Client: A phenylalanine stands out among the arginines and lysines of a helix in my target, a DUF4148 domain-containing protein from Paraburkholderia. What does a nanobody need to bind there?

Target sequence: MMHPQRVTAAMLLAAAGWSAGAWGQLHSADEAIQSAGRAAHFGSAVCGFTADQVAHYKAKLRASTPEANDFDYQWNYGWTQQERSLLQYQTLRTTNPQAYAERAKGDCNRLRFRIKNTRAAASGGGPETTKP

Starting nanobody: EVQLVESGGGVVQPGGSLRLSCAASGFTFSEYPMYWYRQAAGIERELIASIYNNGFTPYADSVKGRFTISRDNSENTMYLQMNSLRAEDTGLYYCVKSNSPEGVNLDDSYVWGQGTLVTVSS

Computed backbone of the complex, before any changes:
Amino acid sequence: MMHPQRVTAAMLLAAAGWSAGAWGQLHSADEAIQSAGRAAHFGSAVCGFTADQVAHYKAKLRASTPEANDFDYQWNYGWTQQERSLLQYQTLRTTNPQAYAERAKGDCNRLRFRIKNTRAAASGGGPETTKP
Amino acid sequence: EVQLVESGGGVVQPGGSLRLSCAASGFTFSEYPMYWYRQAAGIERELIASIYNNGFTPYADSVKGRFTISRDNSENTMYLQMNSLRAEDTGLYYCVKSNSPEGVNLDDSYVWGQGTLVTVSS
């Protein structure tokens, strides 16, 4: 008797999720690059990231987003977007150093977690891709 | 008011499975990254999974391959499917809303749920 198709929504999701719709995937790449630029700036200013660590993260992001039209533009846009929040962090550091330390600890932990585990959307590098 | 309500915790044997849910209200759910944290007794809270509004889902090494985070934006609900559970997975599991769509912004606040207890014991 006929089996339910194992190439069901999963295959269609691969095509759509490949694209996440085709058009949505292109927008997703730009958003991911901008977000990475924001993250890198925050890491540099608040979390003690070195220039080498930032450069390494940027290179990984570029390799993972080959579909991007203008990677450097999107990265720099994101980097600049972060400036407002960084000014607020500087003010908090001056006015309430304990609150700054607690907030920065959490935000830097989440940021390091994100960067360590960043996956390219196109490569489909989910939680587990190893063979049985 | 932003509210996050976790459910689905319980007692399960090693190797078993549980599915946690986080029902969200009071914000535009689809625009915010969301997190799962867990806390064992006497230990700091551990970030174990994140889901971003673009579908990006990083995991802690301790749960990779066993846990799957997902979200249903039409139901304003985030999920954590936990398979191959181990005794060390025992703890309170919290869902957390990020502080902004961009992920870091002092103008907004993280919101934590109350937690749902997962106990893995024979």

Consultant: Every structure and binding outcome here is computed by a prediction model, not measured. Residues are numbered sequentially along each chain, without an antibody scheme. Each mutant is compared with the reference, meaning the best design so far.

Client: Take binder Glu102 to Tyr, in CDR3. Does this mutant retain, exceed or fall short of the starting design's binding?

Consultant: It is predicted to retain it, so the start stays the reference. Neither design settles into a reliable pose, which leaves no contacts to compare.

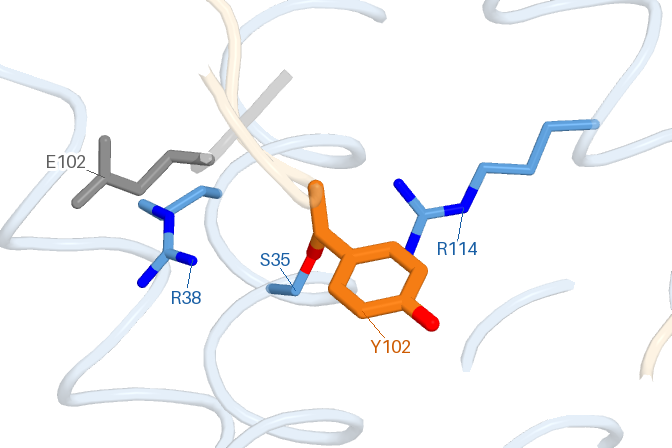
Glu102 to Tyr, with the old side chain in gray, the new one in orange, and target Ser35, Arg38 and Arg114 in blue. In every panel, a dashed line is a polar contact in that particular model; a bond that most other predictions lack is treated as absent in the text.

Client: Does Tyr59 to Thr, in CDR2, undermine the reference?

Consultant: No, it improves predicted binding and becomes the reference. The binder now has a credible pose, with Thr59 just grazing target Phe113 and Asn117. So light a contact suggests that the gain comes from removing a bulky ring.

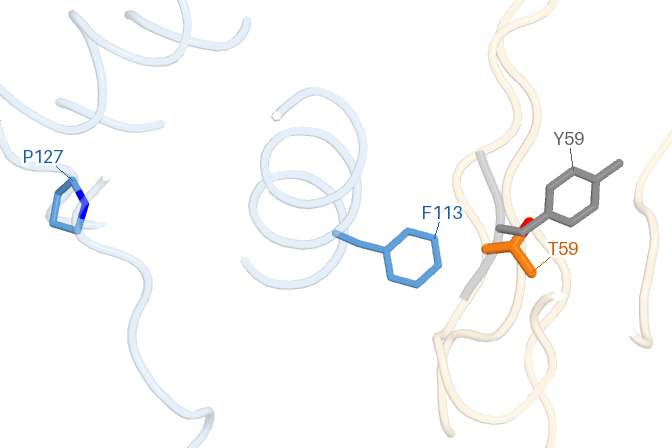
Tyr59 to Thr, with target Phe113 and Pro127.

Client: Is binding diminished by taking that Thr59 to Trp?

Consultant: Yes, predicted binding is diminished. Threonine's light touch on target Phe113 and Asn117 gives way to an uncertain pose. Tyrosine and tryptophan both leave the binder unsettled, so there is probably little room here for a large aromatic.

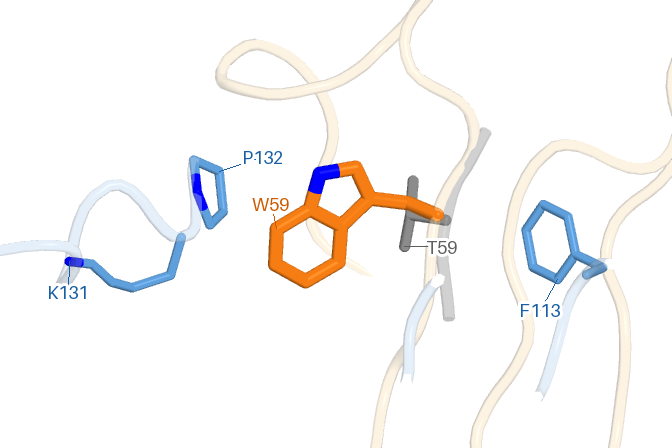
Thr59 to Trp, with target Phe113, Lys131 and Pro132.

Client: How does Pro58 to Phe, next door in CDR2, measure up to the reference?

Consultant: It falls far short in the prediction. Pro58 rests against target Phe113 and Asn117, whereas the mutant cannot be placed reliably. Proline's compact ring restricts the backbone and may hold this stretch in shape for the target helix.

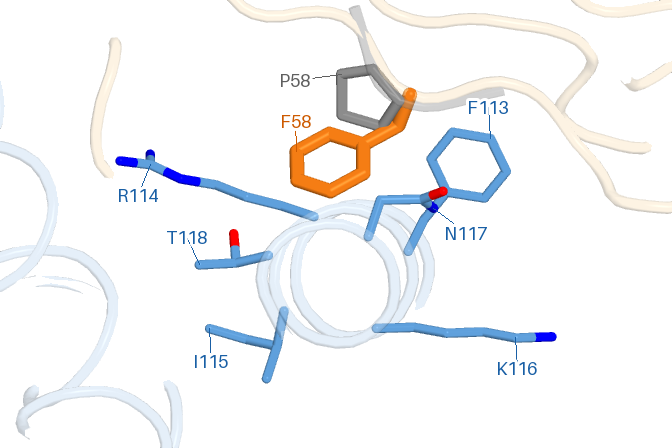
Pro58 to Phe, laid onto the earlier design's pose, with target Phe113, Arg114, Asn117 and their neighbors.

Client: Does Tyr110 to Trp, in CDR3, undermine what the reference does well?

Consultant: Yes, it undermines modelled binding. Binder Tyr110 lies against target Asp107 and Arg110 and hydrogen-bonds to both. Tryptophan keeps only the packing against Arg110, and the pose shifts, suggesting that the tyrosine hydroxyl matters.

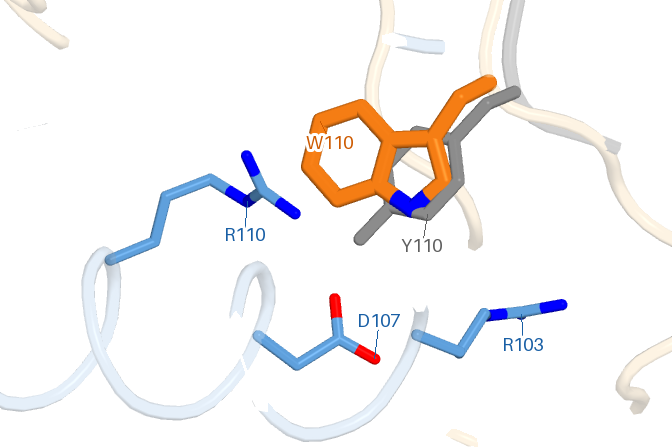
Tyr110 to Trp, with target Arg103, Asp107 and Arg110.

Client: Is binding diminished with binder Pro58 to Thr?

Consultant: Yes, it is predicted to drop sharply. Where proline sits against target Phe113 and Asn117, threonine yields no dependable pose. Threonine is small, so excess bulk alone is unlikely to explain this position's sensitivity.

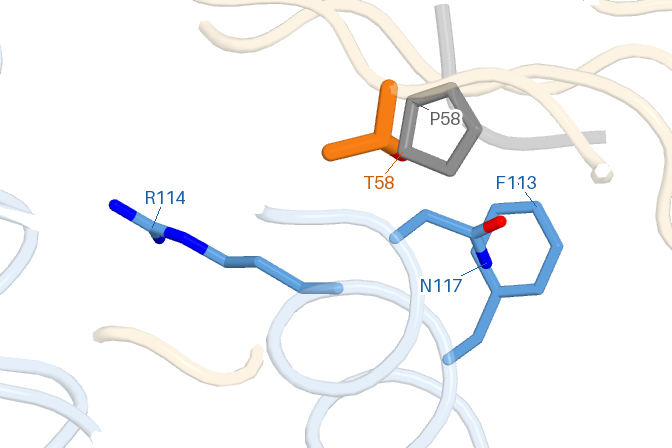
Pro58 to Thr, with target Phe113, Arg114 and Asn117.

Client: Combine Phe56 to His in CDR2 with Asn99 to Ala and Glu102 to Gln in CDR3. Does that match, exceed or fall short of the reference?

Consultant: Its computed binding falls short. Phe56 leans on target Asn117 and Thr118, while histidine only brushes Thr118. Binder position 99 skims target Arg103 either way. Gln102 still touches target Arg38 but lacks glutamate's salt bridges to Arg38 and Arg114 and its hydrogen bond to Ser35. The pose moves, and binder Glu44 loses its salt bridge to target Lys105. The missing charge is a plausible cause, though no edit is isolated.

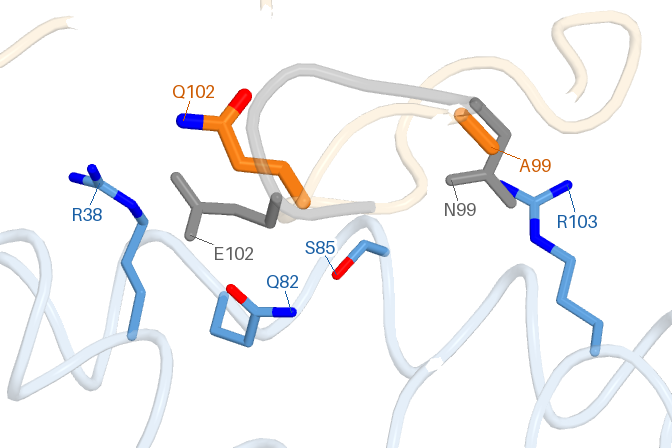
Glu102 to Gln and Asn99 to Ala, with the old binder laid onto the new pose, beside target Arg38, Gln82, Ser85 and Arg103.

Client: Does binder Tyr110 to Arg undermine the reference?

Consultant: Yes, severely, according to the prediction. No trustworthy pose remains to replace tyrosine's hydrogen bonds with target Asp107 and Arg110. Arginine could in principle pair with that aspartate, but target Arg103 and Arg110 may repel it.

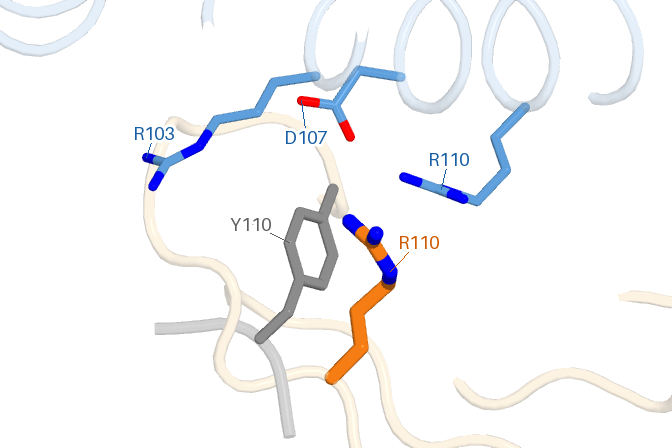
Tyr110 to Arg, with target Arg103, Asp107 and Arg110.

Client: Is binding diminished in the mutant taking binder Pro58 to Met?

Consultant: Yes, expected binding is greatly diminished. Proline's fit against target Phe113 and Asn117 again gives way to an unresolved pose. Even a flexible hydrophobic chain is no substitute, which points to proline's particular geometry.

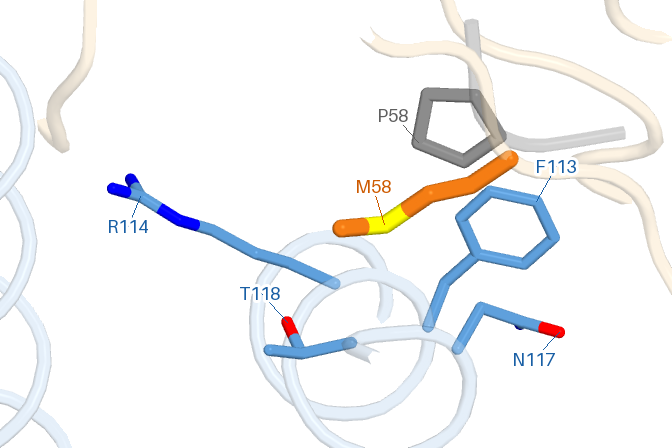
Pro58 to Met, with target Phe113, Arg114, Asn117 and Thr118.

Client: Where does the binder stand with Tyr35 to Thr in CDR1, together with Phe56 to Tyr and Tyr110 to Arg?

Consultant: It is predicted to fall far short of the reference. There, Tyr35 and Tyr110 both press on target Arg110, and Phe56 meets target Asn117 and Thr118. The mutant has no convincing placement. Tyr110 to Arg is very damaging alone, so the other edits cannot be judged.

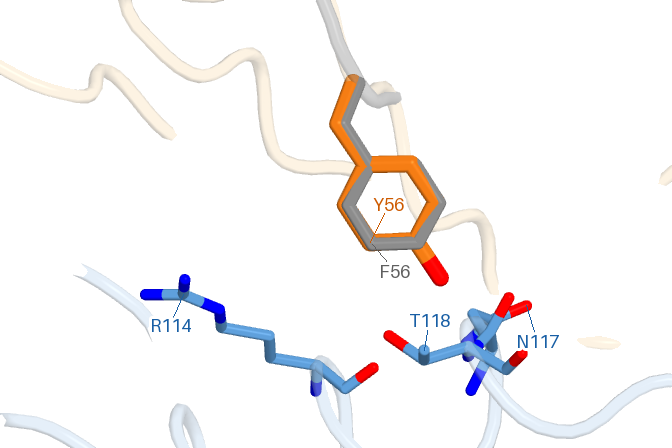
Phe56 to Tyr, laid onto the earlier design's pose, with target Arg114, Asn117 and Thr118.

Client: Do Glu102 to Asp, Val104 to Phe and Asn105 to Gly, all in CDR3, undermine the reference?

Consultant: No, they build on its predicted binding, and all three carry forward. In a shifted pose, Asp102 keeps the salt bridge to target Arg38 but gives up Ser35 and Arg114. Val104 touches target Phe42 and Gln82, whereas the larger Phe104 spreads across Arg38, Ala39, Phe42 and Asp107. Asn105 merely skims target Ser85, Gln88 and Arg103, while Gly105 makes a backbone hydrogen bond to target Asp107. The ring may fill the surface better as glycine lets the loop settle, but the credit belongs to the set.

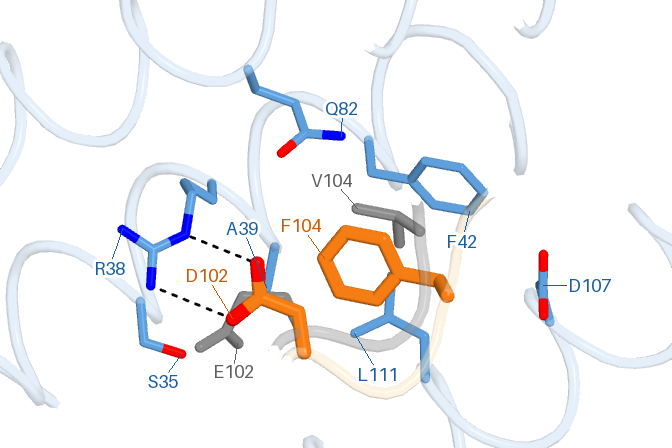
Val104 to Phe and Glu102 to Asp, with target residues including Arg38, Ala39, Phe42 and Asp107.

Client: Is binding diminished by Tyr52 to Phe and Phe56 to His in CDR2, plus Leu106 to Phe in CDR3?

Consultant: Yes, modelled binding is diminished. Binder position 52 stays against target Arg114, while position 56 trades target Thr118, Gly126 and Pro127 for Asn117. Phe106 keeps leucine's contacts with target Gln88, Tyr89 and Leu92, adding packing against Ser85 and backbone hydrogen bonds to Ser85 and Arg103. Binder Gly103 gains a backbone bond to target Arg110, but binder Gly105 loses its bond to target Asp107. These mixed changes do not clearly explain the decline.

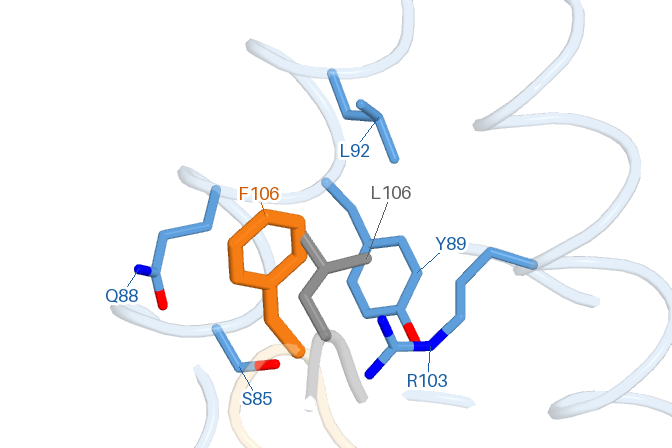
Leu106 to Phe, with target Ser85, Gln88, Tyr89, Leu92 and Arg103.

Client: Does binder Gly105 to Phe retain, exceed or fall short of the reference's binding?

Consultant: It is expected to fall short. The pose shifts, and Phe105 lies against target Ser85, its backbone bonding to target Arg103 instead of Asp107. Binder Phe104 gains backbone bonds to target Gln82 and Ser85 and touches Leu111. Added contacts need not mean improvement, and glycine may allow a more favorable loop shape.

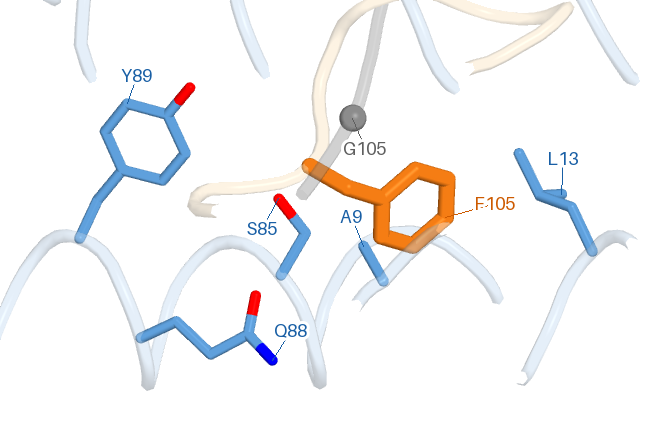
Gly105 to Phe, with the old binder laid onto the new pose, beside target residues including Ser85, Gln88 and Tyr89.

Client: Does taking the binder's own Asp107 to Gly, in CDR3, undermine the reference?

Consultant: No, it strengthens predicted binding and becomes the reference. Neither residue contacts the target consistently. Elsewhere, binder Phe56 picks up target Arg114, and binder Leu106 lets go of target Leu92. The contacts offer no clear explanation, though an indirect effect of loop flexibility or charge is possible.

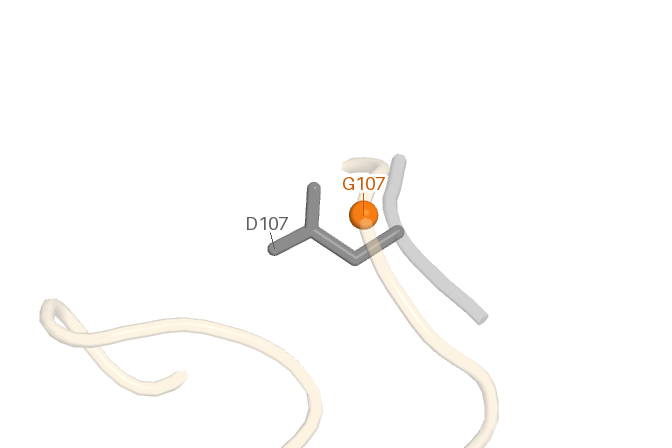
Binder Asp107 to Gly, with the old binder laid onto the new pose and no target residue close enough to draw.

Client: Is binding diminished with Tyr52 to Val and Pro58 to Leu in CDR2, plus Gly103 to Lys in CDR3?

Consultant: Yes, computed binding falls steeply. In the reference, Tyr52 rests on target Arg114, Pro58 nestles against target Phe113, Arg114 and Asn117, and Gly103 grazes target Asp107 and Arg110. The mutant finds no reliable pose. Losing proline could be enough, given its other replacements, but the effects are not separated here.

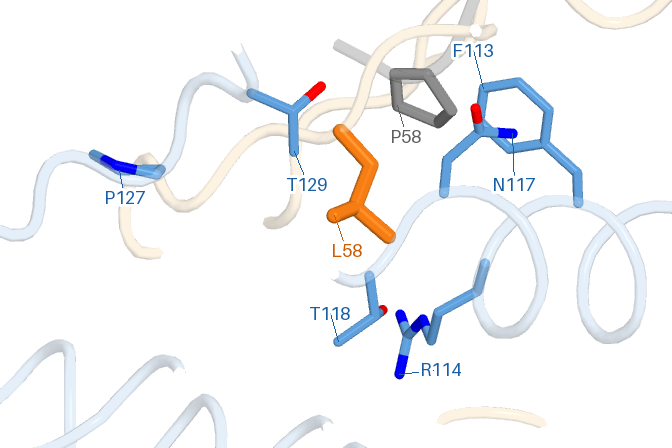
Pro58 to Leu, with target residues including Phe113, Arg114 and Asn117.

Client: Which design ranks highest overall?

Consultant: The one carrying Tyr59 to Thr, Glu102 to Asp, Val104 to Phe, Asn105 to Gly and Asp107 to Gly. Its predicted binding is far better than the start's, and its interface is modelled with confidence.

Its sequence: EVQLVESGGGVVQPGGSLRLSCAASGFTFSEYPMYWYRQAAGIERELIASIYNNGFTPTADSVKGRFTISRDNSENTMYLQMNSLRAEDTGLYYCVKSNSPDGFGLGDSYVWGQGTLVTVSS

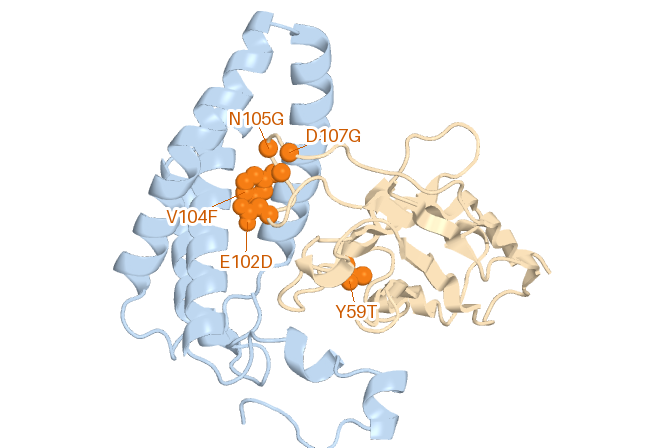
The whole final complex, with the target pale blue, the binder pale orange and side chains that differ from the start as orange spheres.

Client: So what does this target want from a binder?

Consultant: Along the helix bearing target Phe113, Arg114 and Asn117, the predictions favor proline at binder position 58 and a small residue such as threonine at 59, with the rings of binder Tyr52 and Phe56 alongside. At binder position 110 they favor tyrosine, which hydrogen-bonds to target Asp107 and Arg110, while binder Tyr35 and Tyr37 also engage that arginine.

Elsewhere in CDR3, they favor the combination of an acid at 102 facing target Arg38, an aromatic at 104 against target Phe42, and glycine at 105 offering its backbone. Binder Leu106 covers target Gln88 and Tyr89, and glycine is preferred over aspartate at binder position 107. Framework Glu44 and Asp61 add salt bridges to target Lys105 and Lys116, respectively.

In the binder, the predictions disfavor replacing Pro58, putting large aromatics at 59 or 105, and exchanging Tyr110 for tryptophan or, especially, arginine.